Designing a minibinder against a Sphingomonas PemK/MazF toxin

The target is a PemK/MazF family toxin from a type II toxin-antitoxin system of Sphingomonas.

Target sequence: MALTRGDVVLVAEGKPRPVVIIQSDSLPTPDAVLICPLTSFLIDAPIYRPTIGPSATNGLIVTSQLMLDRVTPARRTRIDRAIGRLSDPDMERLALALIVLLDLVG

Starting binder, the first template: GRRERRRRYRRQLRTFQGRRRYLIRMKRRTLAYLERLRASGKNSRSVRRKKKLGRALVAYINQLIAIVSARIAELRRLLA

The two are predicted to dock like this:
């Protein structure tokens, strides 16, 4: 399965869970890829849990939040299938939110 | 009950006030970075990309400040 930054994929760890591939396509790593989980359990945390609305393009069926506080590697063998992609504006928002969360402006 | 609910609101208020201070500080740092780029006088493709990213970040931080400020105002009203 070809995995590209921005793909929304299901990770099979018991119950399938949607995640976003966030690792640069130019910087592949051997066994795993960095992902950002998505959750439909919404909390009031706009800085580290930005909201993503469902769409046919992203494959989500309910309002979800990017769990930027839960960025983690996922083993490539655990990725079941792609269900869609985040839009370019949503990927930009994800990147900006990571800069804010990780205090990367220096 | 009412006492527990008000304690939750006070904790949330302090949390969002802290978040607002953090966002304002990051905005100031981003604006200072953009000023350094402007003052350099350079206009290479790399510098133009950095300026574009910095402006997008300031706009995003402003959106977050607006959200957090609205939460603070609501919590103050509930605690009044």
């Amino acid at each position: 399965m070809a995995l590209t930054r921005g793909d929304v994929v299901l990770v099979a760890e018991g119950k399938p869970r949607p995640v976003v591939i966030i690792q640069s396509d130019s910087l592949p790593t051997p066994d795993a890829v960095l992902i950002c989980p998505l959750t439909s359990f919404l909390i009031d945390a706009p800085i580290y849990r930005p909201t993503i609305g469902p769409s046919a393009t992203n494959g989500l069926i309910v309002t979800s939040q990017l769990m930027l506080d839960r960025v983690t590697p996922a083993r490539r063998t655990r990725i079941d299938r792609a269900i869609g992609r985040l839009s370019d504006p949503d990927m930009e928002r994800l990147a900006l939110a990571l800069i804010v969360l990780l205090d990367l402006v220096g | 009950g009412r006492r527990e609910r008000r304690r939750r609101y006070r904790r949330q208020l302090r949390t969002f006030q802290g978040r607002r201070r953090y966002l304002i500080r990051m905005k100031r740092r981003t604006l200072a970075y953009l000023e350094r780029l402007r003052a350099s006088g350079k206009n290479s493709r790399s510098v133009r990309r950095k300026k574009k990213l910095g402006r997008a970040l300031v706009a995003y931080i402003n959106q977050l400040i607006a959200i957090v400020s609205a939460r603070i105002a609501e919590l103050r009203r509930l605690l009044a």

All structures and outcomes here are computed predictions, not measurements.

Problem: What does Y22H, in the binder's first helix, do?

Solution: Predicted affinity is lower. Tyr22 hydrogen-bonds to the backbone of target Val100 and rests against Val100 and Asp103. Histidine only grazes them, perhaps because it is shorter, and binder Leu23 loses target Ile47.

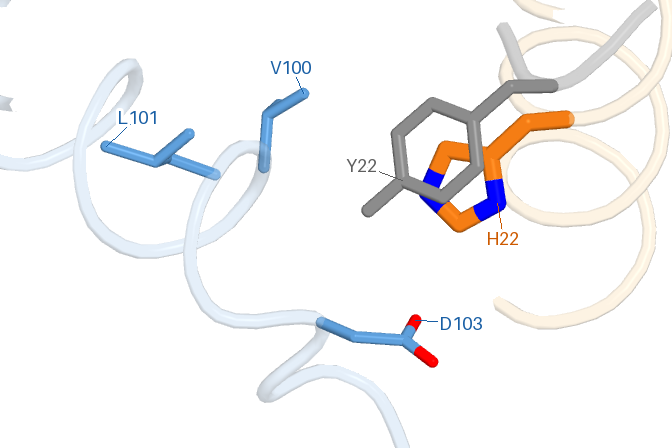
Y22H, with the old side chain gray, the new one orange, and target Val100, Leu101 and Asp103 blue. Here and below, any dashes link polar atoms that lie close in one sampled model; only those that persist from model to model count as bonds in the text.

Problem: How does Y60K, in the second helix, fare?

Solution: It is expected to hurt badly. Tyr60 lies against target Arg93, Leu96, Ala97 and Val100, whereas the mutant cannot be placed reliably. This largely nonpolar helical surface probably suits a ring better than a flexible, charged chain.

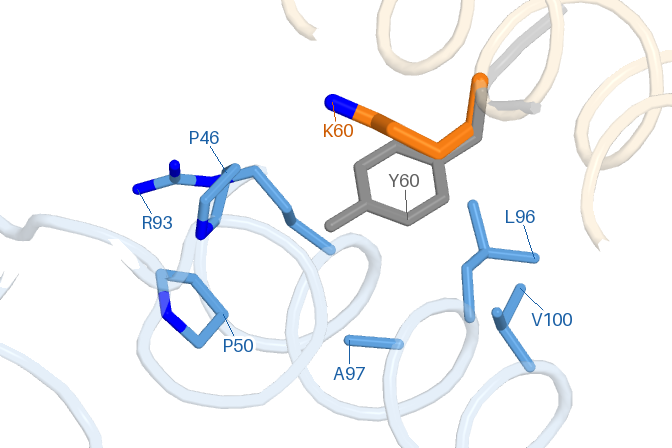
Y60K overlaid on the template's pose, near target Arg93, Leu96, Ala97 and Val100.

Problem: What if L23V, Y60R and R71F come together?

Solution: They are predicted to destabilize the complex greatly. Besides Tyr60, they replace Leu23, which touches target Ile47, and Arg71, which forms a salt bridge with target Asp44. No dependable pose emerges, and the blame cannot be divided.

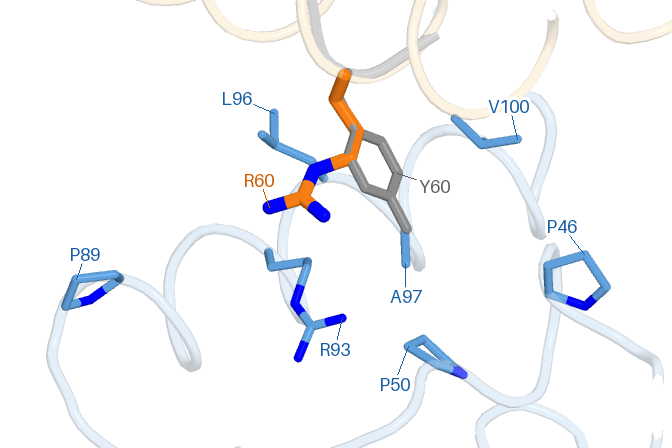
Y60R overlaid on the template's pose, near target Arg93, Leu96 and Val100.

Problem: What follows from M26W, in the first helix?

Solution: Predicted affinity is far lower. Met26 fits against target Val100, Asp103 and Val105, but tryptophan leaves the binder's placement uncertain. Its rigid double ring may be too bulky here.

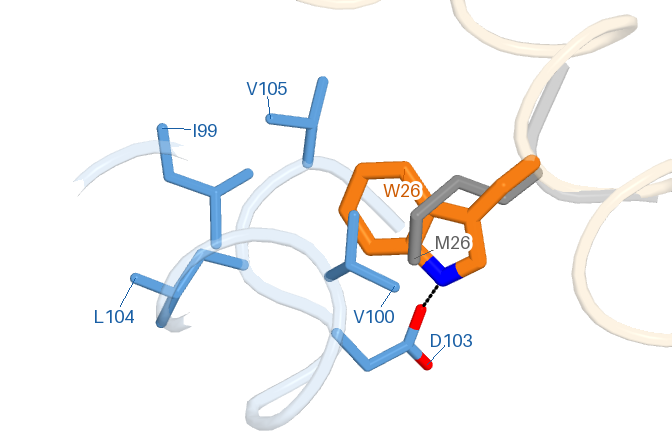
M26W beside target Val100, Asp103 and Val105.

Problem: Does moving a side-chain branch with L57I, in the second helix, matter?

Solution: The change is expected to reduce affinity. Isoleucine keeps leucine's contacts with target Leu96 and Ile99 and adds Val105, while binder Met26 and Thr30 also gain contacts. These gains leave the decline unexplained.

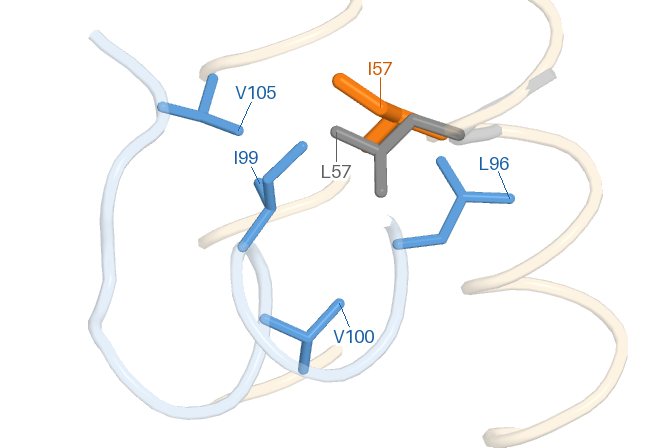
L57I beside target Leu96, Ile99 and Val105.

Problem: And Y33M, in the first helix?

Solution: It is expected to help, and it joins the template. Neither side chain touches the target steadily. Binder Leu64 gains contact with target Pro46, so the benefit may be indirect.

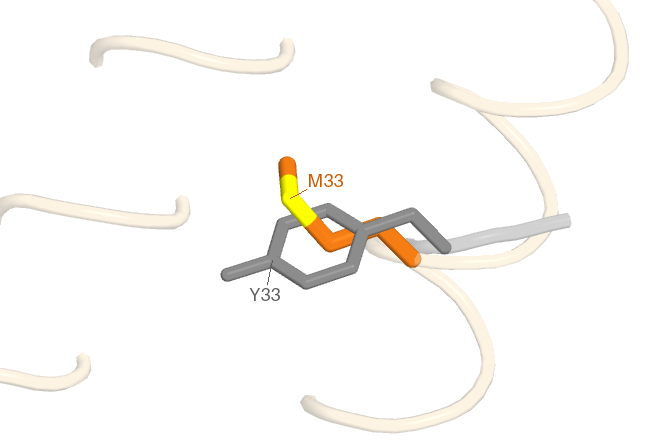
Y33M, with no target residue near enough to draw.

Problem: What does a ring do at position 57, in L57Y?

Solution: It is predicted to destabilize the complex severely. Leucine's fit against target Leu96 and Ile99 gives way to an uncertain pose. Together with the isoleucine mutant, this suggests a site sensitive to both size and shape.

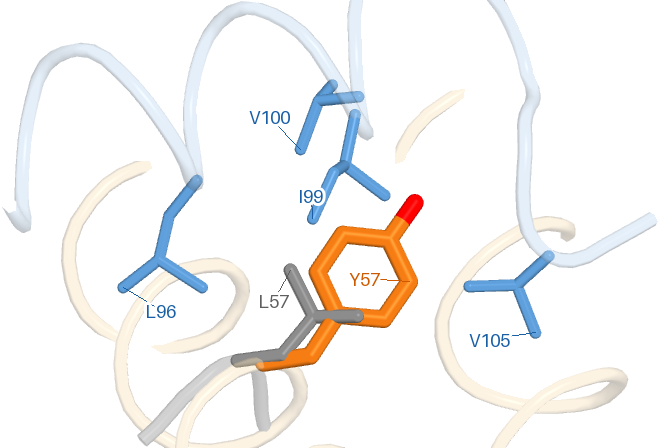
L57Y beside target Leu96, Ile99 and Val100.

Problem: How does a small polar residue fare in Y60N?

Solution: Predicted affinity is much lower, with no trustworthy pose. Asparagine, like lysine, probably cannot replace the broad surface that tyrosine lays on the target helix around Leu96.

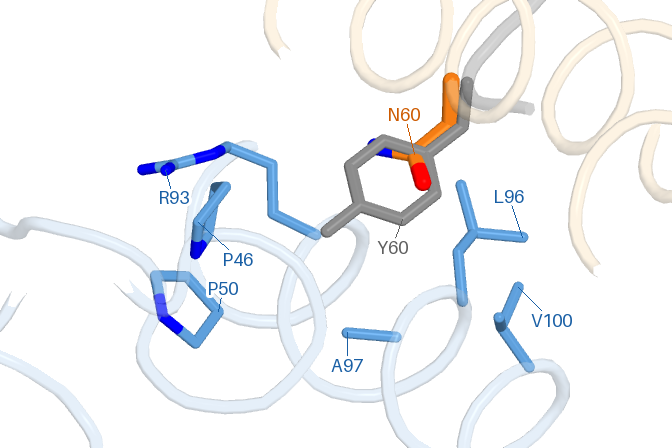
Y60N beside target Arg93, Leu96 and Ala97.

Problem: What comes of combining Y22N, I67K and R71K?

Solution: The trio is expected to hurt greatly. Asn22 loses the hydrogen bonds to the backbone of target Val100 and Asp103, and Lys71, though still positive, loses the salt bridge to target Asp44. Lys67 keeps isoleucine's contact with target Pro46, and binder Leu64 gains target Val100. Either loss could matter, but neither is isolated.

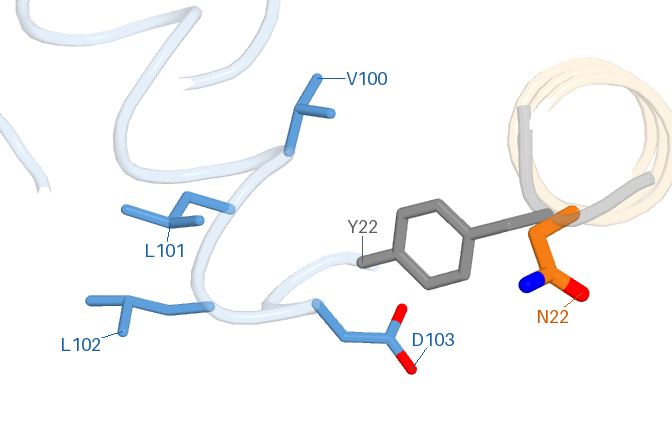
Y22N beside target Val100, Leu101 and Asp103.

Problem: What about I24L, M26Q and R29K, all in the first helix?

Solution: Predicted affinity is higher, and all three enter the template. Gln26 trades methionine's packing for a hydrogen bond to target Asp103. Lys29 retains arginine's salt bridge to Asp103 and hydrogen bond to the backbone of target Val105, and now also leans on that valine. Position 24 has no steady contact either way, while binder Tyr22 and Tyr60 each shed some packing. The polar pairing may suit Asp103, but no single change can take the credit.

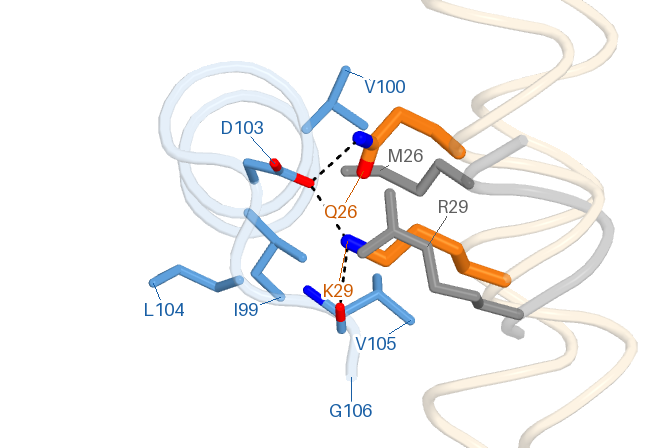
M26Q and R29K beside target Asp103 and Val105.

Problem: What happens when L23F enlarges a nonpolar side chain?

Solution: It is expected to reduce affinity sharply. Phe23 keeps target Ile47 and reaches Val100, but binder Tyr22 stops packing against that valine. Binder Lys29 loses its hydrogen bond to target Val105, and Tyr60 loses target Arg93. The ring may be nudging the interface out of place.

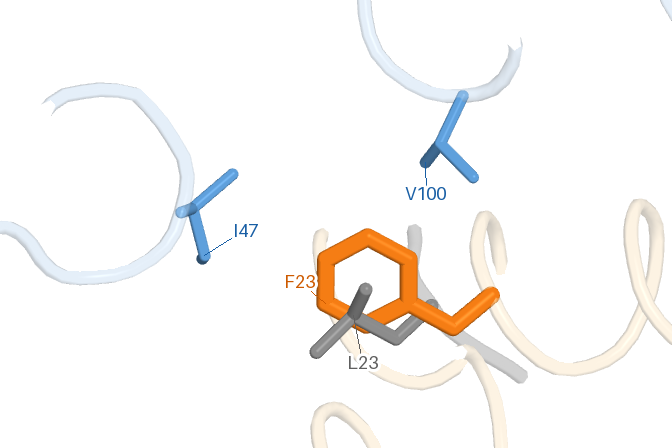
L23F beside target Ile47 and Val100.

Problem: R19D reverses a charge in the first helix. With what result?

Solution: It is predicted to stabilize the complex greatly and is carried into the template. Asp19 keeps the contact with target Ile47 but gives up arginine's hydrogen bond to the backbone of target Asp44, so contacts do not explain the gain. One possibility is less charge repulsion within this arginine-rich helix.

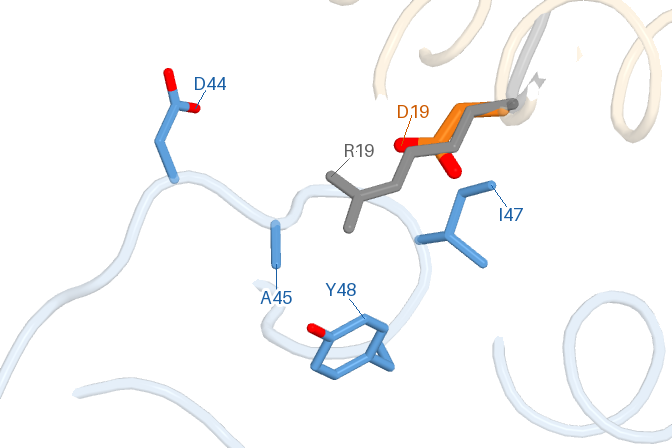
R19D beside target Asp44 and Ile47.

Problem: How does Q26H compare with this template?

Solution: Predicted affinity is lower. Histidine touches target Asp103 without making glutamine's hydrogen bond, which suggests that the bond is useful.

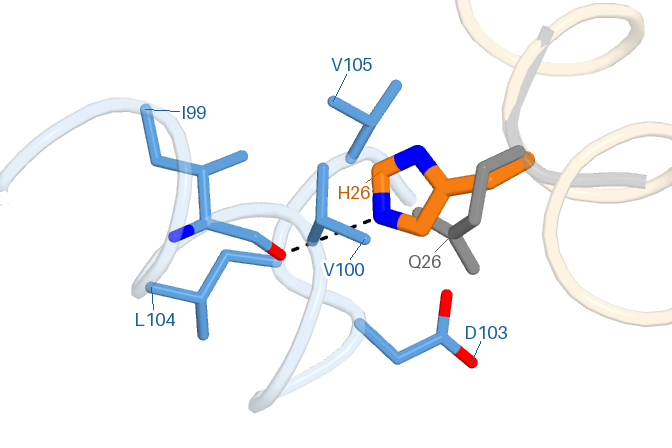
Q26H beside target Val100, Asp103 and Val105.

Problem: What does L64F do in the second helix?

Solution: A large drop in affinity is predicted. Phenylalanine still meets target Pro46, but binder Ile67 no longer does, and binder Tyr60 exchanges target Arg93 for Val100. The extra bulk may shift how this helix sits.

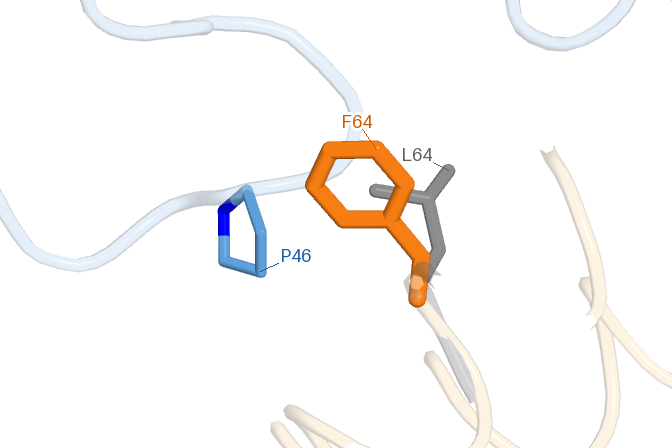
L64F beside target Pro46.

Problem: What if Q26K introduces a positive charge?

Solution: This is expected to hurt. Lysine lies against target Asp103 and replaces glutamine's hydrogen bond with a salt bridge. That attractive pairing does not account for the result, though stripping water from the charges may cost more than it returns.

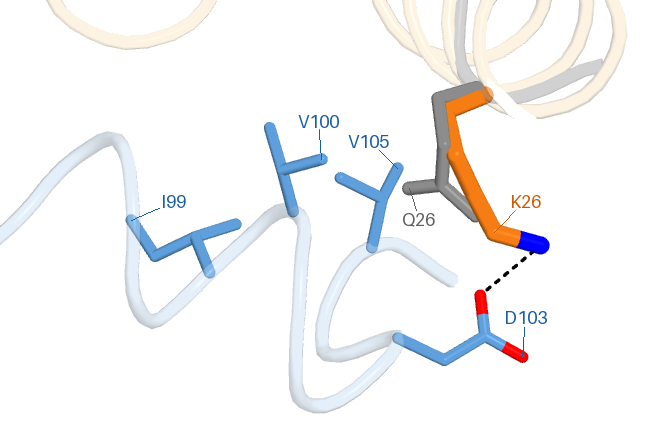
Q26K beside target Asp103 and Val105.

Problem: Where does M33F leave the design?

Solution: Predicted affinity is about the same, and the template keeps Met33. Both side chains merely brush target Val105.

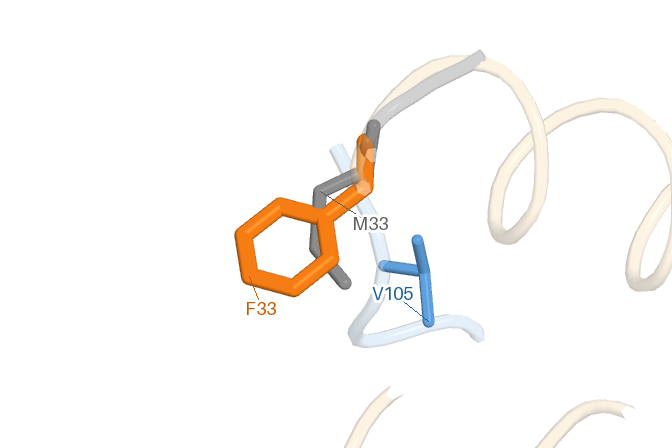
M33F beside target Val105.

Problem: How do Q26A, K29R and L57A act together?

Solution: They are predicted to destabilize the complex. Ala26 loses the hydrogen bond to target Asp103, while Arg29 keeps the salt bridge but leaves target Val105, which binder Thr30 now touches. Ala57 only skims target Leu96 and Val105 and loses Ile99. Any of these losses may contribute.

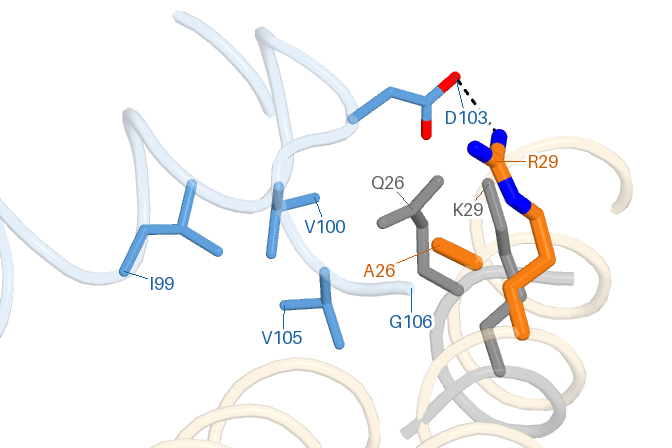
K29R and Q26A beside target Asp103 and Val105.

Problem: What is the effect of L23Q, Y60R and I61L?

Solution: This mutant's predicted affinity is far lower. Gln23 scarcely reaches target Ile47, which loses binder Asp19 and gains Tyr22. Arg60 retains target Leu96 but loses Ala97 and brings its positive charge near target Arg93. Leu61 meets target Val100 as isoleucine does. Repulsion and lost packing are plausible causes, though the changes are not separated.

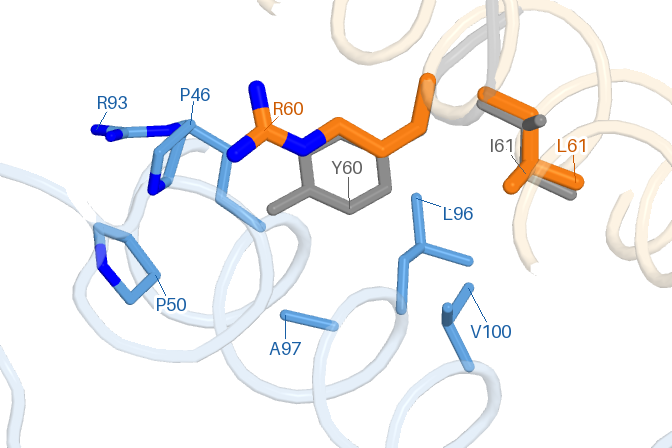
Y60R and I61L beside target Arg93, Leu96 and Val100.

The best design overall carries R19D, I24L, M26Q, R29K and Y33M. Its interface is modelled confidently, and its predicted affinity is far higher than the starting binder's.

Final sequence: GRRERRRRYRRQLRTFQGDRRYLLRQKRKTLAMLERLRASGKNSRSVRRKKKLGRALVAYINQLIAIVSARIAELRRLLA

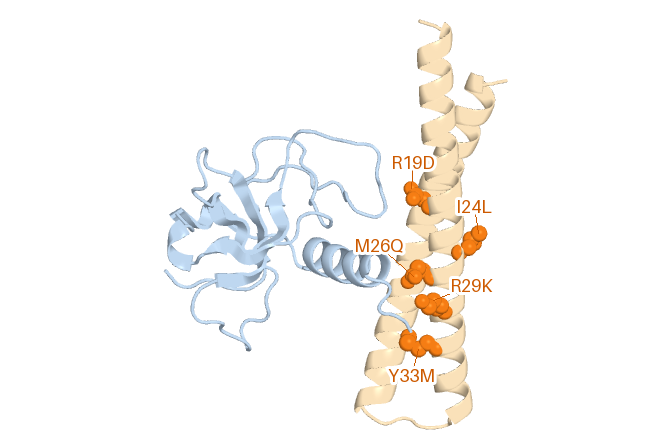
The final complex, with the target pale blue, the binder pale orange and the changed side chains as orange spheres.

For this target, the predictions favor a binder that covers its helix from Arg93 to Leu101 with two tyrosines and closely fitting aliphatic residues. Binder Tyr22 supplies hydrogen bonds to the target backbone, Tyr60 a broad ring, and Leu57 and Ile61 nonpolar packing. Along the target loop from Asp44 to Ile47, the favored design places binder Leu23 on Ile47, Leu64 and Ile67 on Pro46, and Arg71 against Asp44, although positions 61, 67 and 71 are only changed in combinations.

At binder position 19, the predictions strongly prefer aspartate to arginine. Opposite target Asp103 they favor glutamine at 26 over histidine or lysine, alongside a positive residue at 29. At the fringe, methionine or phenylafine-sized nonpolar side chains serve about equally at 33. The changes they discourage are larger rings at 23, 26, 57 and 64, isoleucine at 57, smaller polar residues at 22, and positively charged or small polar residues at 60.